# Mutating a nanobody against a Methylobacterium DUF6894 domain

The nanobody covered a surface of the target made of a helical face, nearby strand residues and a long loop, where nonpolar side chains lay among several acidic ones. The target was a DUF6894 domain-containing protein from Methylobacterium.

Target sequence: MPRFFFSVHNGRSELDTEGTELTSHHAARLAAVHMAGELLRDEAYQPMHGDAWRLEVLDETSRLVCCVEVNVSEPGTDR

Starting nanobody: DVQLQASGGGSVQAGGSLRLSCVASQNKSSLLYMGWYRQVPGSQRERVALIMSGIPRYAGSVEGRFTISRDNAKNSIYLQMNNLKPEDSAVYYCRAYNEEEYWGQGTQVTVSS

The predicted pose of the binder on its target:
């Protein structure tokens, strides 16, 4: 069963060294979204304007499977 | 298919301690995260503590008093609850995630003043 590593980058990196066995890359992408949603409920992961954090999922060969980026933008800053 | 068995609840006086345990039955899949939630009748279930990728995270109301830990060899998590207060009284639920969400049966914690 493939193993995936869910690492969070929010000013500093919180690396997943344990990994989780999931049935597929699709399952890993869905899990990434689910985990990001849980992190958004944490005040430490509430981004300030212009700040962003991301969750990166790597497979056992360190290839990027999925990246979930969260950014909060002020109106009128998008050109 | 994951089944969660929670235990360790009980009654204590304020200032006391309890240790909750949750054992996950699992054959091949590891769990992405596990944790504890609590609910008082008539209120929404609230997050108490989670371990995600080996990193513990706590609700502000319990930080410094509660410690979550995981024993991968026993496929278990624990919640050490110190300096308990009457407002900590609730049913505590174990939660786990791996492609699906799993909940254990609750265990009652009652803290008397």
């Amino acid at each position: 069963m493939p193993r995936f590593f869910f690492s969070v980058h929010n000013g500093r990196s919180e690396l997943d060294t344990e990994g989780t066995e999931l049935t597929s890359h699709h399952a890993a992408r869905l899990a990434a979204v689910h985990m990001a949603g849980e992190l958004l409920r944490d005040e430490a992961y509430q981004p300030m304007h212009g700040d962003a954090w991301r969750l990166e999922v790597l497979d056992e060969t360190s290839r990027l499977v999925c990246c979930v980026e969260v950014n909060v933008s002020e109106p009128g800053t998008d050109r | 298919d994951v089944q969660l068995q929670a235990s360790g609840g009980g009654s204590v006086q304020a200032g006391g301690s309890l240790r909750l345990s949750c054992v996950a039955s699992q054959n091949k899949s590891s769990l992405l995260y596990m944790g504890w939630y609590r609910q008082v009748p008539g209120s929404q279930r609230e997050r108490v503590a989670l371990i995600m990728s080996g990193i513990p995270r706590y609700a502000g109301s319990v930080e410094g008093r509660f410690t979550i830990s995981r024993d991968n060899a026993k496929n278990s998590i624990y919640l050490q609850m110190n300096n308990l207060k009457p407002e900590d009284s609730a049913v505590y639920y174990c939660r786990a995630y791996n492609e699906e969400e799993y909940w254990g049966q609750g265990t009652q914690v009652t803290v008397s003043s």

All structures were modelled, and all outcomes reflect predictions rather than measured affinities. Residues are numbered sequentially along each chain, without an antibody numbering scheme.

At the start, the binder's CDR1 lay against target F6, T20 and the helix, CDR2 reached from the helix to target E14 and D16, and CDR3 extended to target T23. Each round mutated the binder and compared it with the parent, the best design up to that point.

## 1. L32->Q, Y33->H, N98->S and E99->Q

Binder L32 rested against target F6, T20 and M35, while Y33 met target H34 and E38. Binder N98 grazed the loop, and E99 hydrogen-bonded to target T23. Computed binding went down sharply, and the mutant could not be placed reliably on the target. The loss could not be assigned to any single mutation.

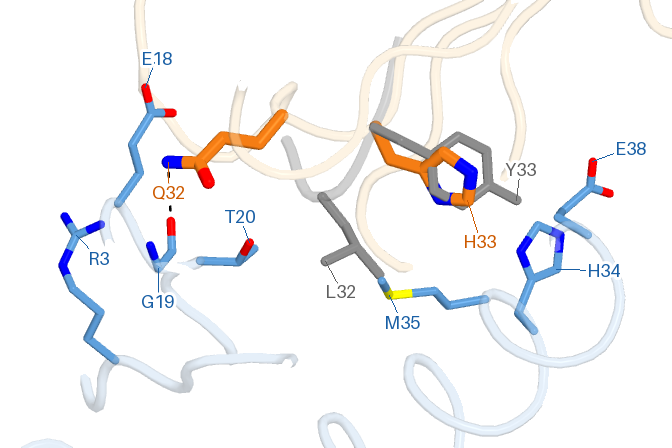
L32->Q and Y33->H near target T20, H34, M35 and E38, with old side chains gray, new ones orange and target residues blue. Only one of the repeated predictions is pictured each time, with dashes for its possible hydrogen bonds; the text goes by what most predictions agree on, which may be fewer bonds.

## 2. L32->Y

In CDR1, leucine sat among target F6, T20 and M35. The modelled interaction got weaker with tyrosine, which reached target A31 and hydrogen-bonded to H34 but left F6. Binder Y33 also lost its own bond to target H34. The larger ring probably fitted this nonpolar patch poorly and disturbed its neighbours.

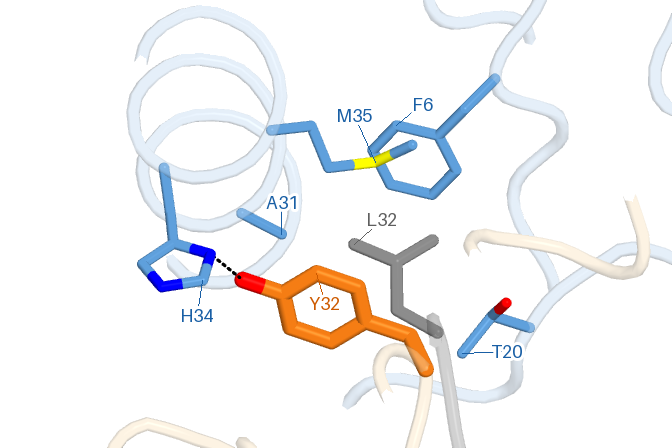
L32->Y among target F6, T20, A31, H34 and M35.

## 3. I55->H

The CDR2 isoleucine leaned against target E14. Histidine came out ahead in the prediction, and this design became the parent. It kept that contact and added a hydrogen bond to the backbone of target L15. A polar ring could plausibly satisfy an exposed loop backbone in a way that a hydrocarbon could not.

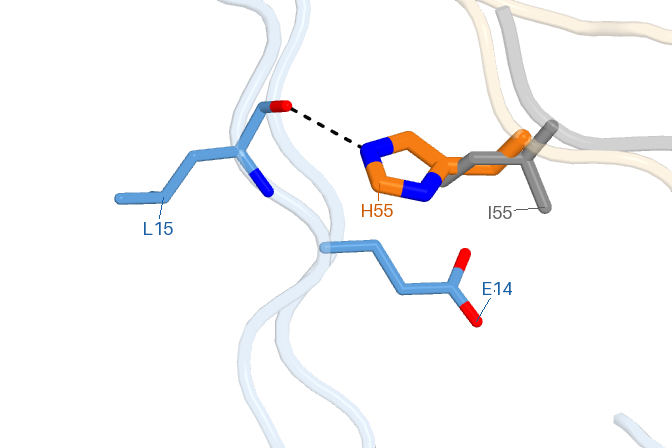
I55->H beside target E14 and L15.

## 4. E99->R

This CDR3 glutamate touched target L22, T23 and A27, hydrogen-bonding to both the side chain and backbone of T23. The modelled interface deteriorated severely. Arginine found no lasting contact, and binder S30, M52 and Y97 each lost an interaction. A long hydrogen-bond donor apparently could not replace the carboxylate anchoring this edge.

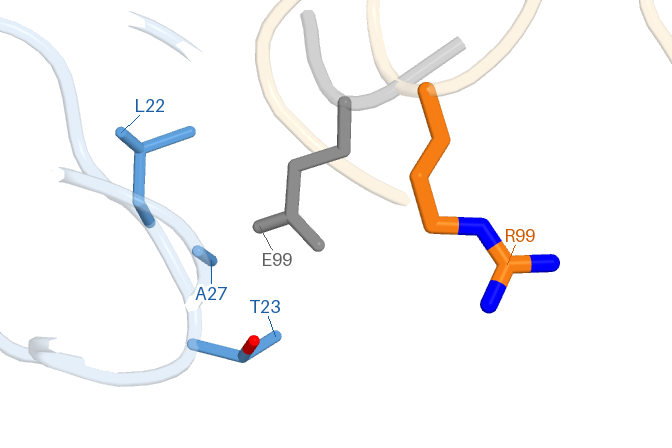
E99->R near target L22, T23 and A27.

## 5. H55->M

The parent's histidine touched target E14 and bonded to the L15 backbone. With methionine, computed binding went down. The contact with target E14 survived but the hydrogen bond did not, and binder S53 switched its bond from target F6 to D16. Like the isoleucine comparison, this suggested that nonpolar contact alone served the position less well.

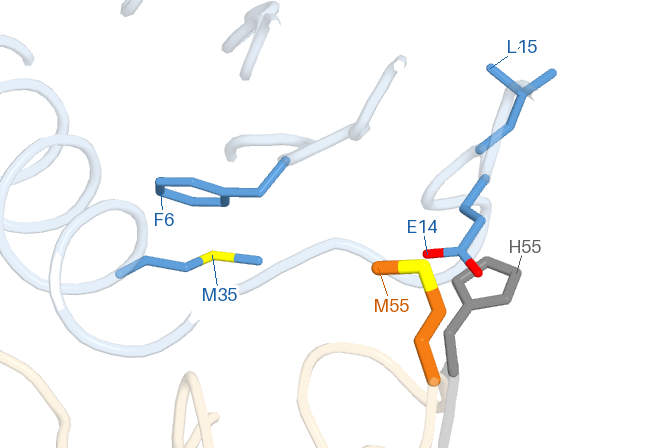
H55->M with target F6, E14, L15 and M35.

## 6. L31->F, R57->Y, Y97->E and N98->M

Binder R57 formed a salt bridge with target E14 and also met L39 and Y45, while Y97 lay against target A31 and H34. Binder L31 and N98 only brushed the loop. The combination was expected to hurt. Binder Y57 retained only target L39, E97 scarcely reached target H34, and Y33 lost its hold on that histidine. Losing the charge pair and the aromatic packing may both have mattered.

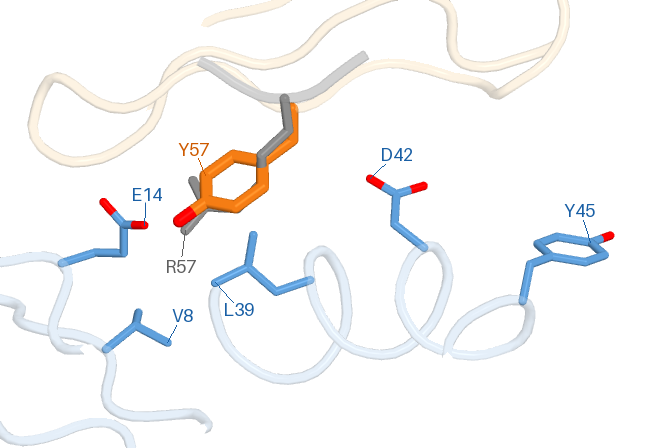
R57->Y with target V8, E14, L39, D42 and Y45.

## 7. S53->N and R57->Q

Binder S53 hydrogen-bonded to the backbone of target F6 and touched D16, while R57 paired with target E14. The modelled interaction got weaker. Asparagine kept the serine's contacts and added a bond to target D16, whereas glutamine touched only target D42. The missing salt bridge was the likelier cause, although neither mutation was tested alone.

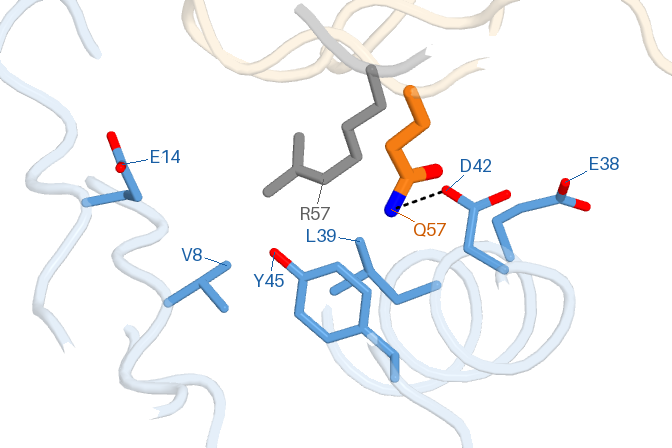
R57->Q with target V8, E14, E38, L39, D42 and Y45.

## 8. S29->N

This CDR1 serine hydrogen-bonded to target E21. Computed binding stayed about level, and the parent was retained. Asparagine made no persistent contact, while binder R57 gained a salt bridge with target D42. The serine's bond was either dispensable or offset by that gain.

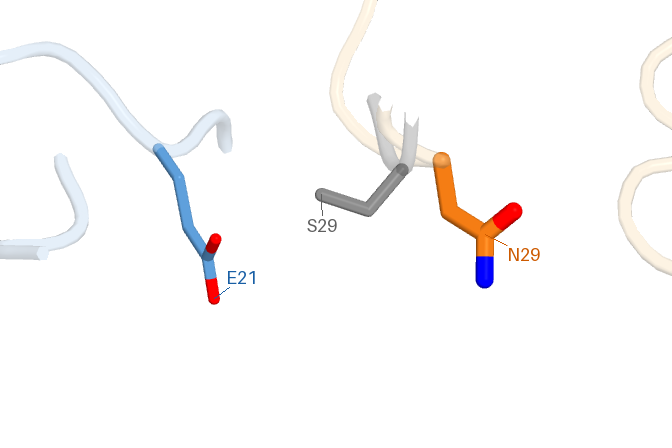
S29->N beside target E21.

## 9. N98->S

The CDR3 asparagine made only glancing contact with target T20, E21 and L22. The modelled interface was essentially unchanged, so serine was not adopted. It brushed target L22 and A31, suggesting that neither polar side chain contributed much.

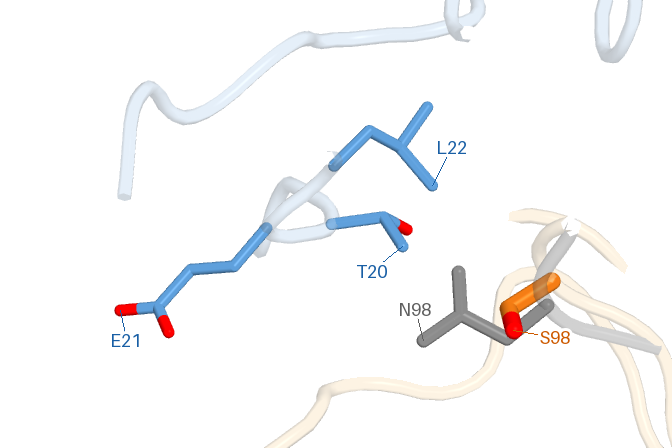
N98->S near target T20, E21 and L22.

## 10. S53->D

Serine bonded to the backbone of target F6 and lay against D16. Aspartate came out behind in the prediction. It stayed beside target D16 but lost the hydrogen bond. A carboxylate cannot normally donate such a bond, and it was probably repelled by the acidic loop as well.

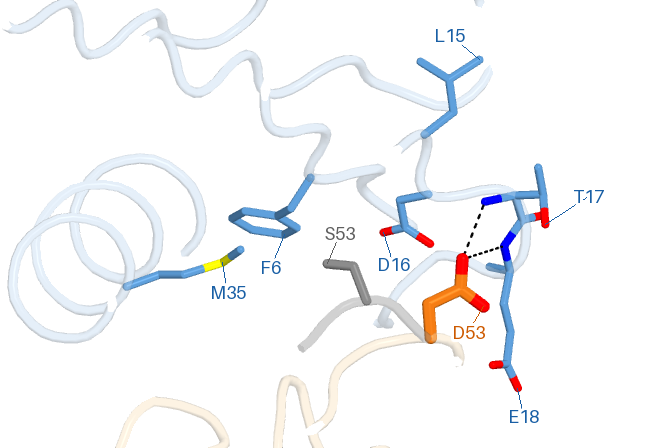
S53->D with target F6, D16, E18 and their neighbours.

## 11. L32->S

Leucine occupied the patch formed by target F6, T20 and M35. The modelled interaction got much weaker. Serine only skimmed target A31 and M35, and binder Y33 came away from target H34. A small polar residue presumably left the patch uncovered and the adjacent tyrosine unsupported.

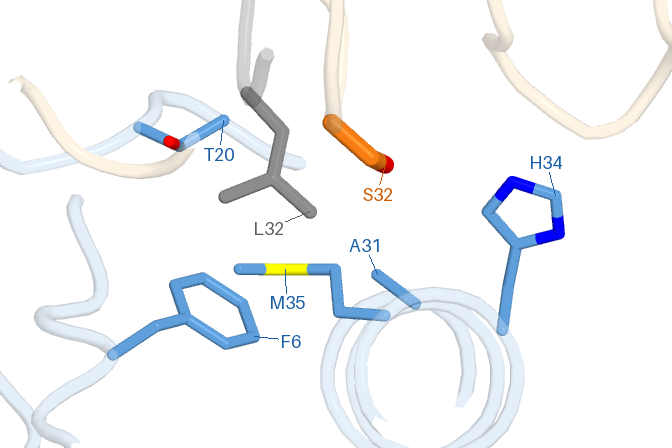
L32->S among target F6, T20, A31, H34 and M35.

## 12. L32->A, H55->R, N98->S and E101->D

Binder L32 covered the nonpolar patch and H55 bonded to the target L15 backbone, while N98 and E101 lightly touched the loop and helix, respectively. Computed binding went down. Arginine formed a salt bridge with target E14 but lost the backbone bond, alanine made only faint contacts, and binder S98 and D101 made no stable ones. Shortening the leucine was a plausible cause, though it was not isolated.

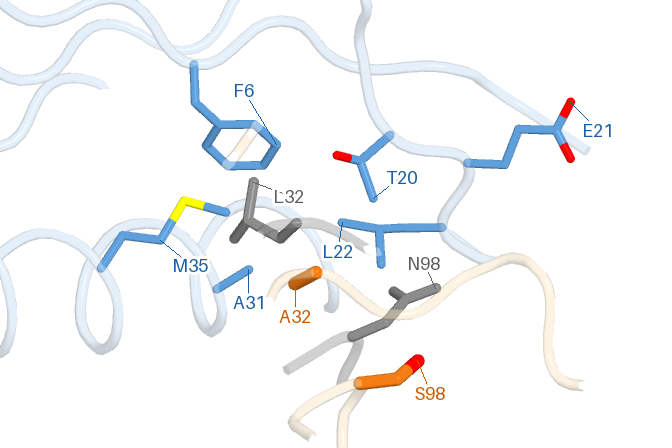
L32->A and N98->S with target F6, T20, E21, L22, A31 and M35.

## 13. N98->G

Asparagine lay loosely along target T20, E21 and L22. The modelled interface improved, and glycine was carried forward. It just reached target L22 and A31, binder Y33 shifted its packing from target H34 to M35, and binder S30 lost a bond to target E21. These contacts did not explain the gain, but glycine may have allowed CDR3 a backbone shape less accessible to asparagine or serine.

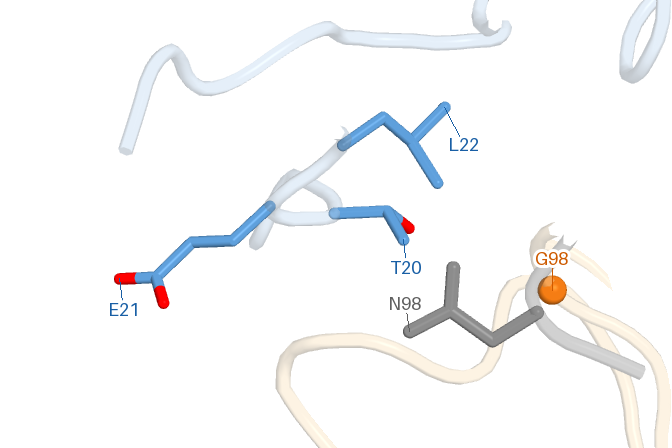
N98->G near target T20, E21 and L22.

## 14. M52->Y

This CDR2 methionine rested on target M35, E38 and L39. Tyrosine was expected neither to help nor to hurt, and the parent stood. The ring kept target M35, reached V8 and hydrogen-bonded to E14, while binder S53 traded its bond to target F6 for one to D16. The new contacts seemed to balance those given up.

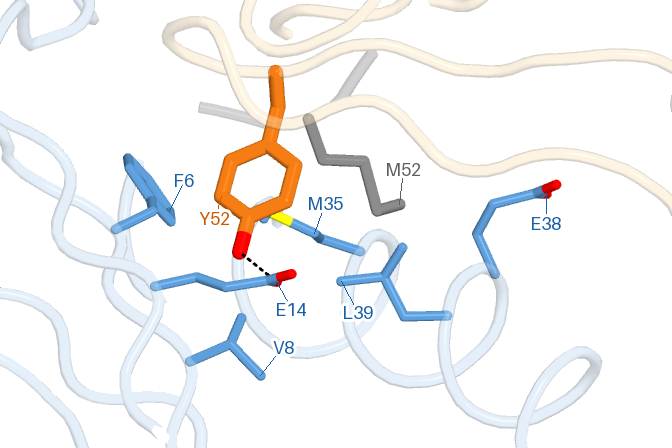
M52->Y with target F6, V8, E14, M35, E38 and L39.

## 15. L31->I, M52->Y, G54->D and P56->T

Binder M52 again lay against the helix, L31 grazed target T20, and G54 and P56 had no regular target partner. Computed binding went up, and all four mutations entered the parent. Tyrosine now touched target L39 as well as V8 and M35 and bonded to E14, while binder R57 gained a salt bridge with target D42. Binder I31 remained marginal, and D54 and T56 stayed off the target. Since tyrosine alone had made no difference, its companions may have helped by adjusting loop shape.

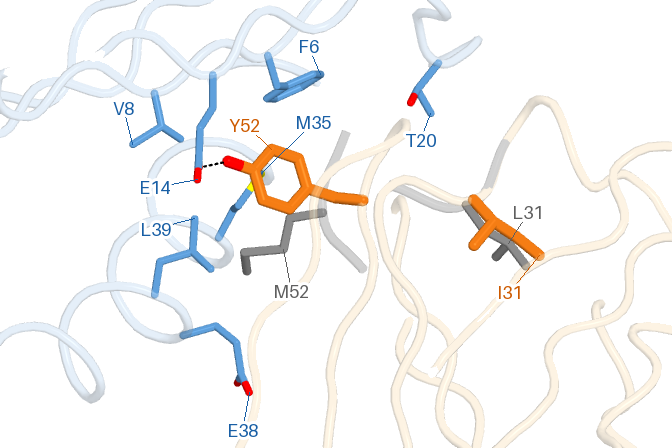
M52->Y and L31->I with target F6, V8, E14, T20, M35, E38 and L39.

## 16. K28->L and E101->D

Binder K28 brushed target E18, and E101 had no stable contact in this parent. The modelled interaction got stronger, and both mutations were kept. Leucine did not engage the target, and aspartate only grazed target H34. Elsewhere, binder L50 met target L39, Y52 settled against target E14, and N72 bonded to target E18. The benefit appeared indirect and could not be credited to either mutation alone.

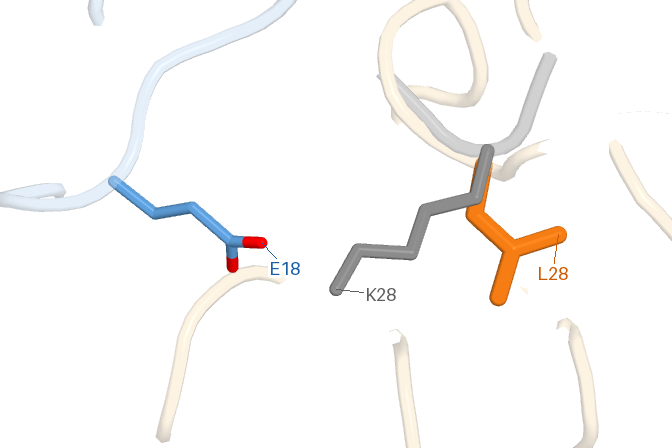
K28->L near target E18.

## 17. L32->P

Leucine by now contacted target F6, T20, A31 and M35. Proline came out behind in the prediction. It held target F6 and T20 but no longer reached the helix, and binder S30 lost its bond to the target E21 backbone. The short, rigid ring probably covered too little of the patch and may have distorted CDR1.

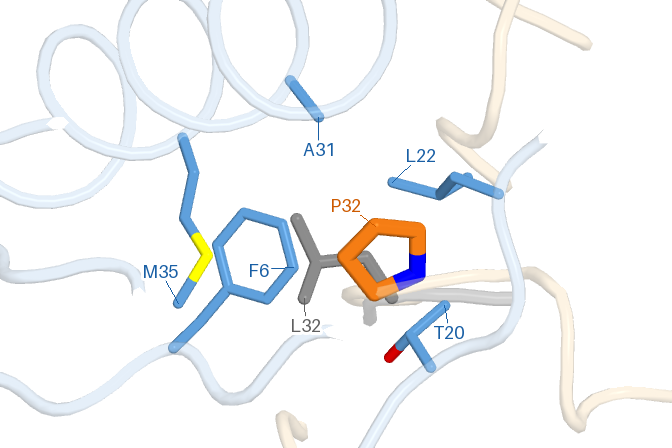
L32->P among target F6, T20, L22, A31 and M35.

## 18. H55->E and E99->H

Binder H55 bonded to the backbone of target L15, and E99 bonded to target T23. The modelled interface deteriorated greatly, and the nanobody adopted a different pose. There, glutamate paired with target R12, while histidine lay against target F6 and T20. Removing anchors at both ends probably released the original arrangement, although their separate effects were unknown.

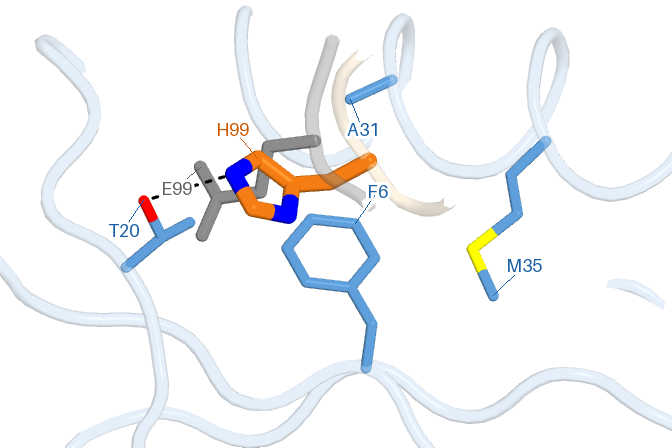
E99->H with target F6, T20, A31 and M35, the old binder superimposed on the new pose.

## The best design and what the target favored

The best design, from round 16, carried K28->L, L31->I, M52->Y, G54->D, I55->H, P56->T, N98->G and E101->D. Its interface was modelled with confidence, and its computed binding was far above that of the starting nanobody.

Final nanobody: DVQLQASGGGSVQAGGSLRLSCVASQNLSSILYMGWYRQVPGSQRERVALIYSDHTRYAGSVEGRFTISRDNAKNSIYLQMNNLKPEDSAVYYCRAYGEEDYWGQGTQVTVSS

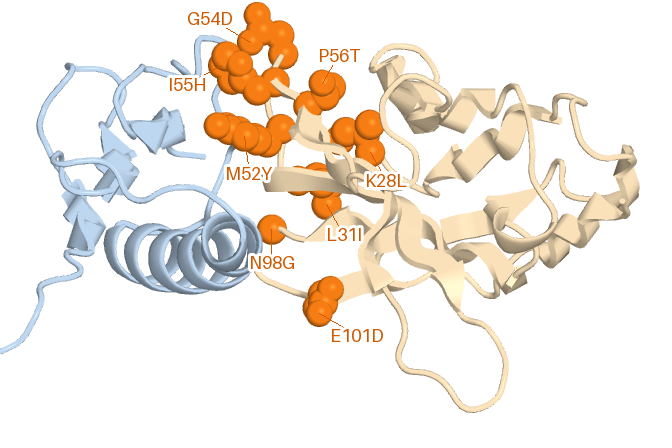
The final complex, with the target pale blue, the binder pale orange and side chains that differ from the start as orange spheres.

The predictions favored a medium-sized nonpolar side chain at binder position 32, spanning target F6, T20, A31 and M35, where leucine outperformed tyrosine, proline and especially serine. They also favored glutamate at binder position 99 to hold target T23, histidine at 55 to reach the target L15 backbone, and glycine at 98. Binder position 52 accepted methionine or tyrosine.

Around these, binder Y33 and Y97 covered the helix, while R47, R57, R70 and R95 paired with the target's acidic E14, E18, E38 and D42. These residues were never mutated singly, so their individual importance remained an inference. On the computed evidence, a binder should preserve this aromatic and charged network, and avoid an acid at position 53 beside target D16, a nonpolar residue at 55, and a positive charge at 99.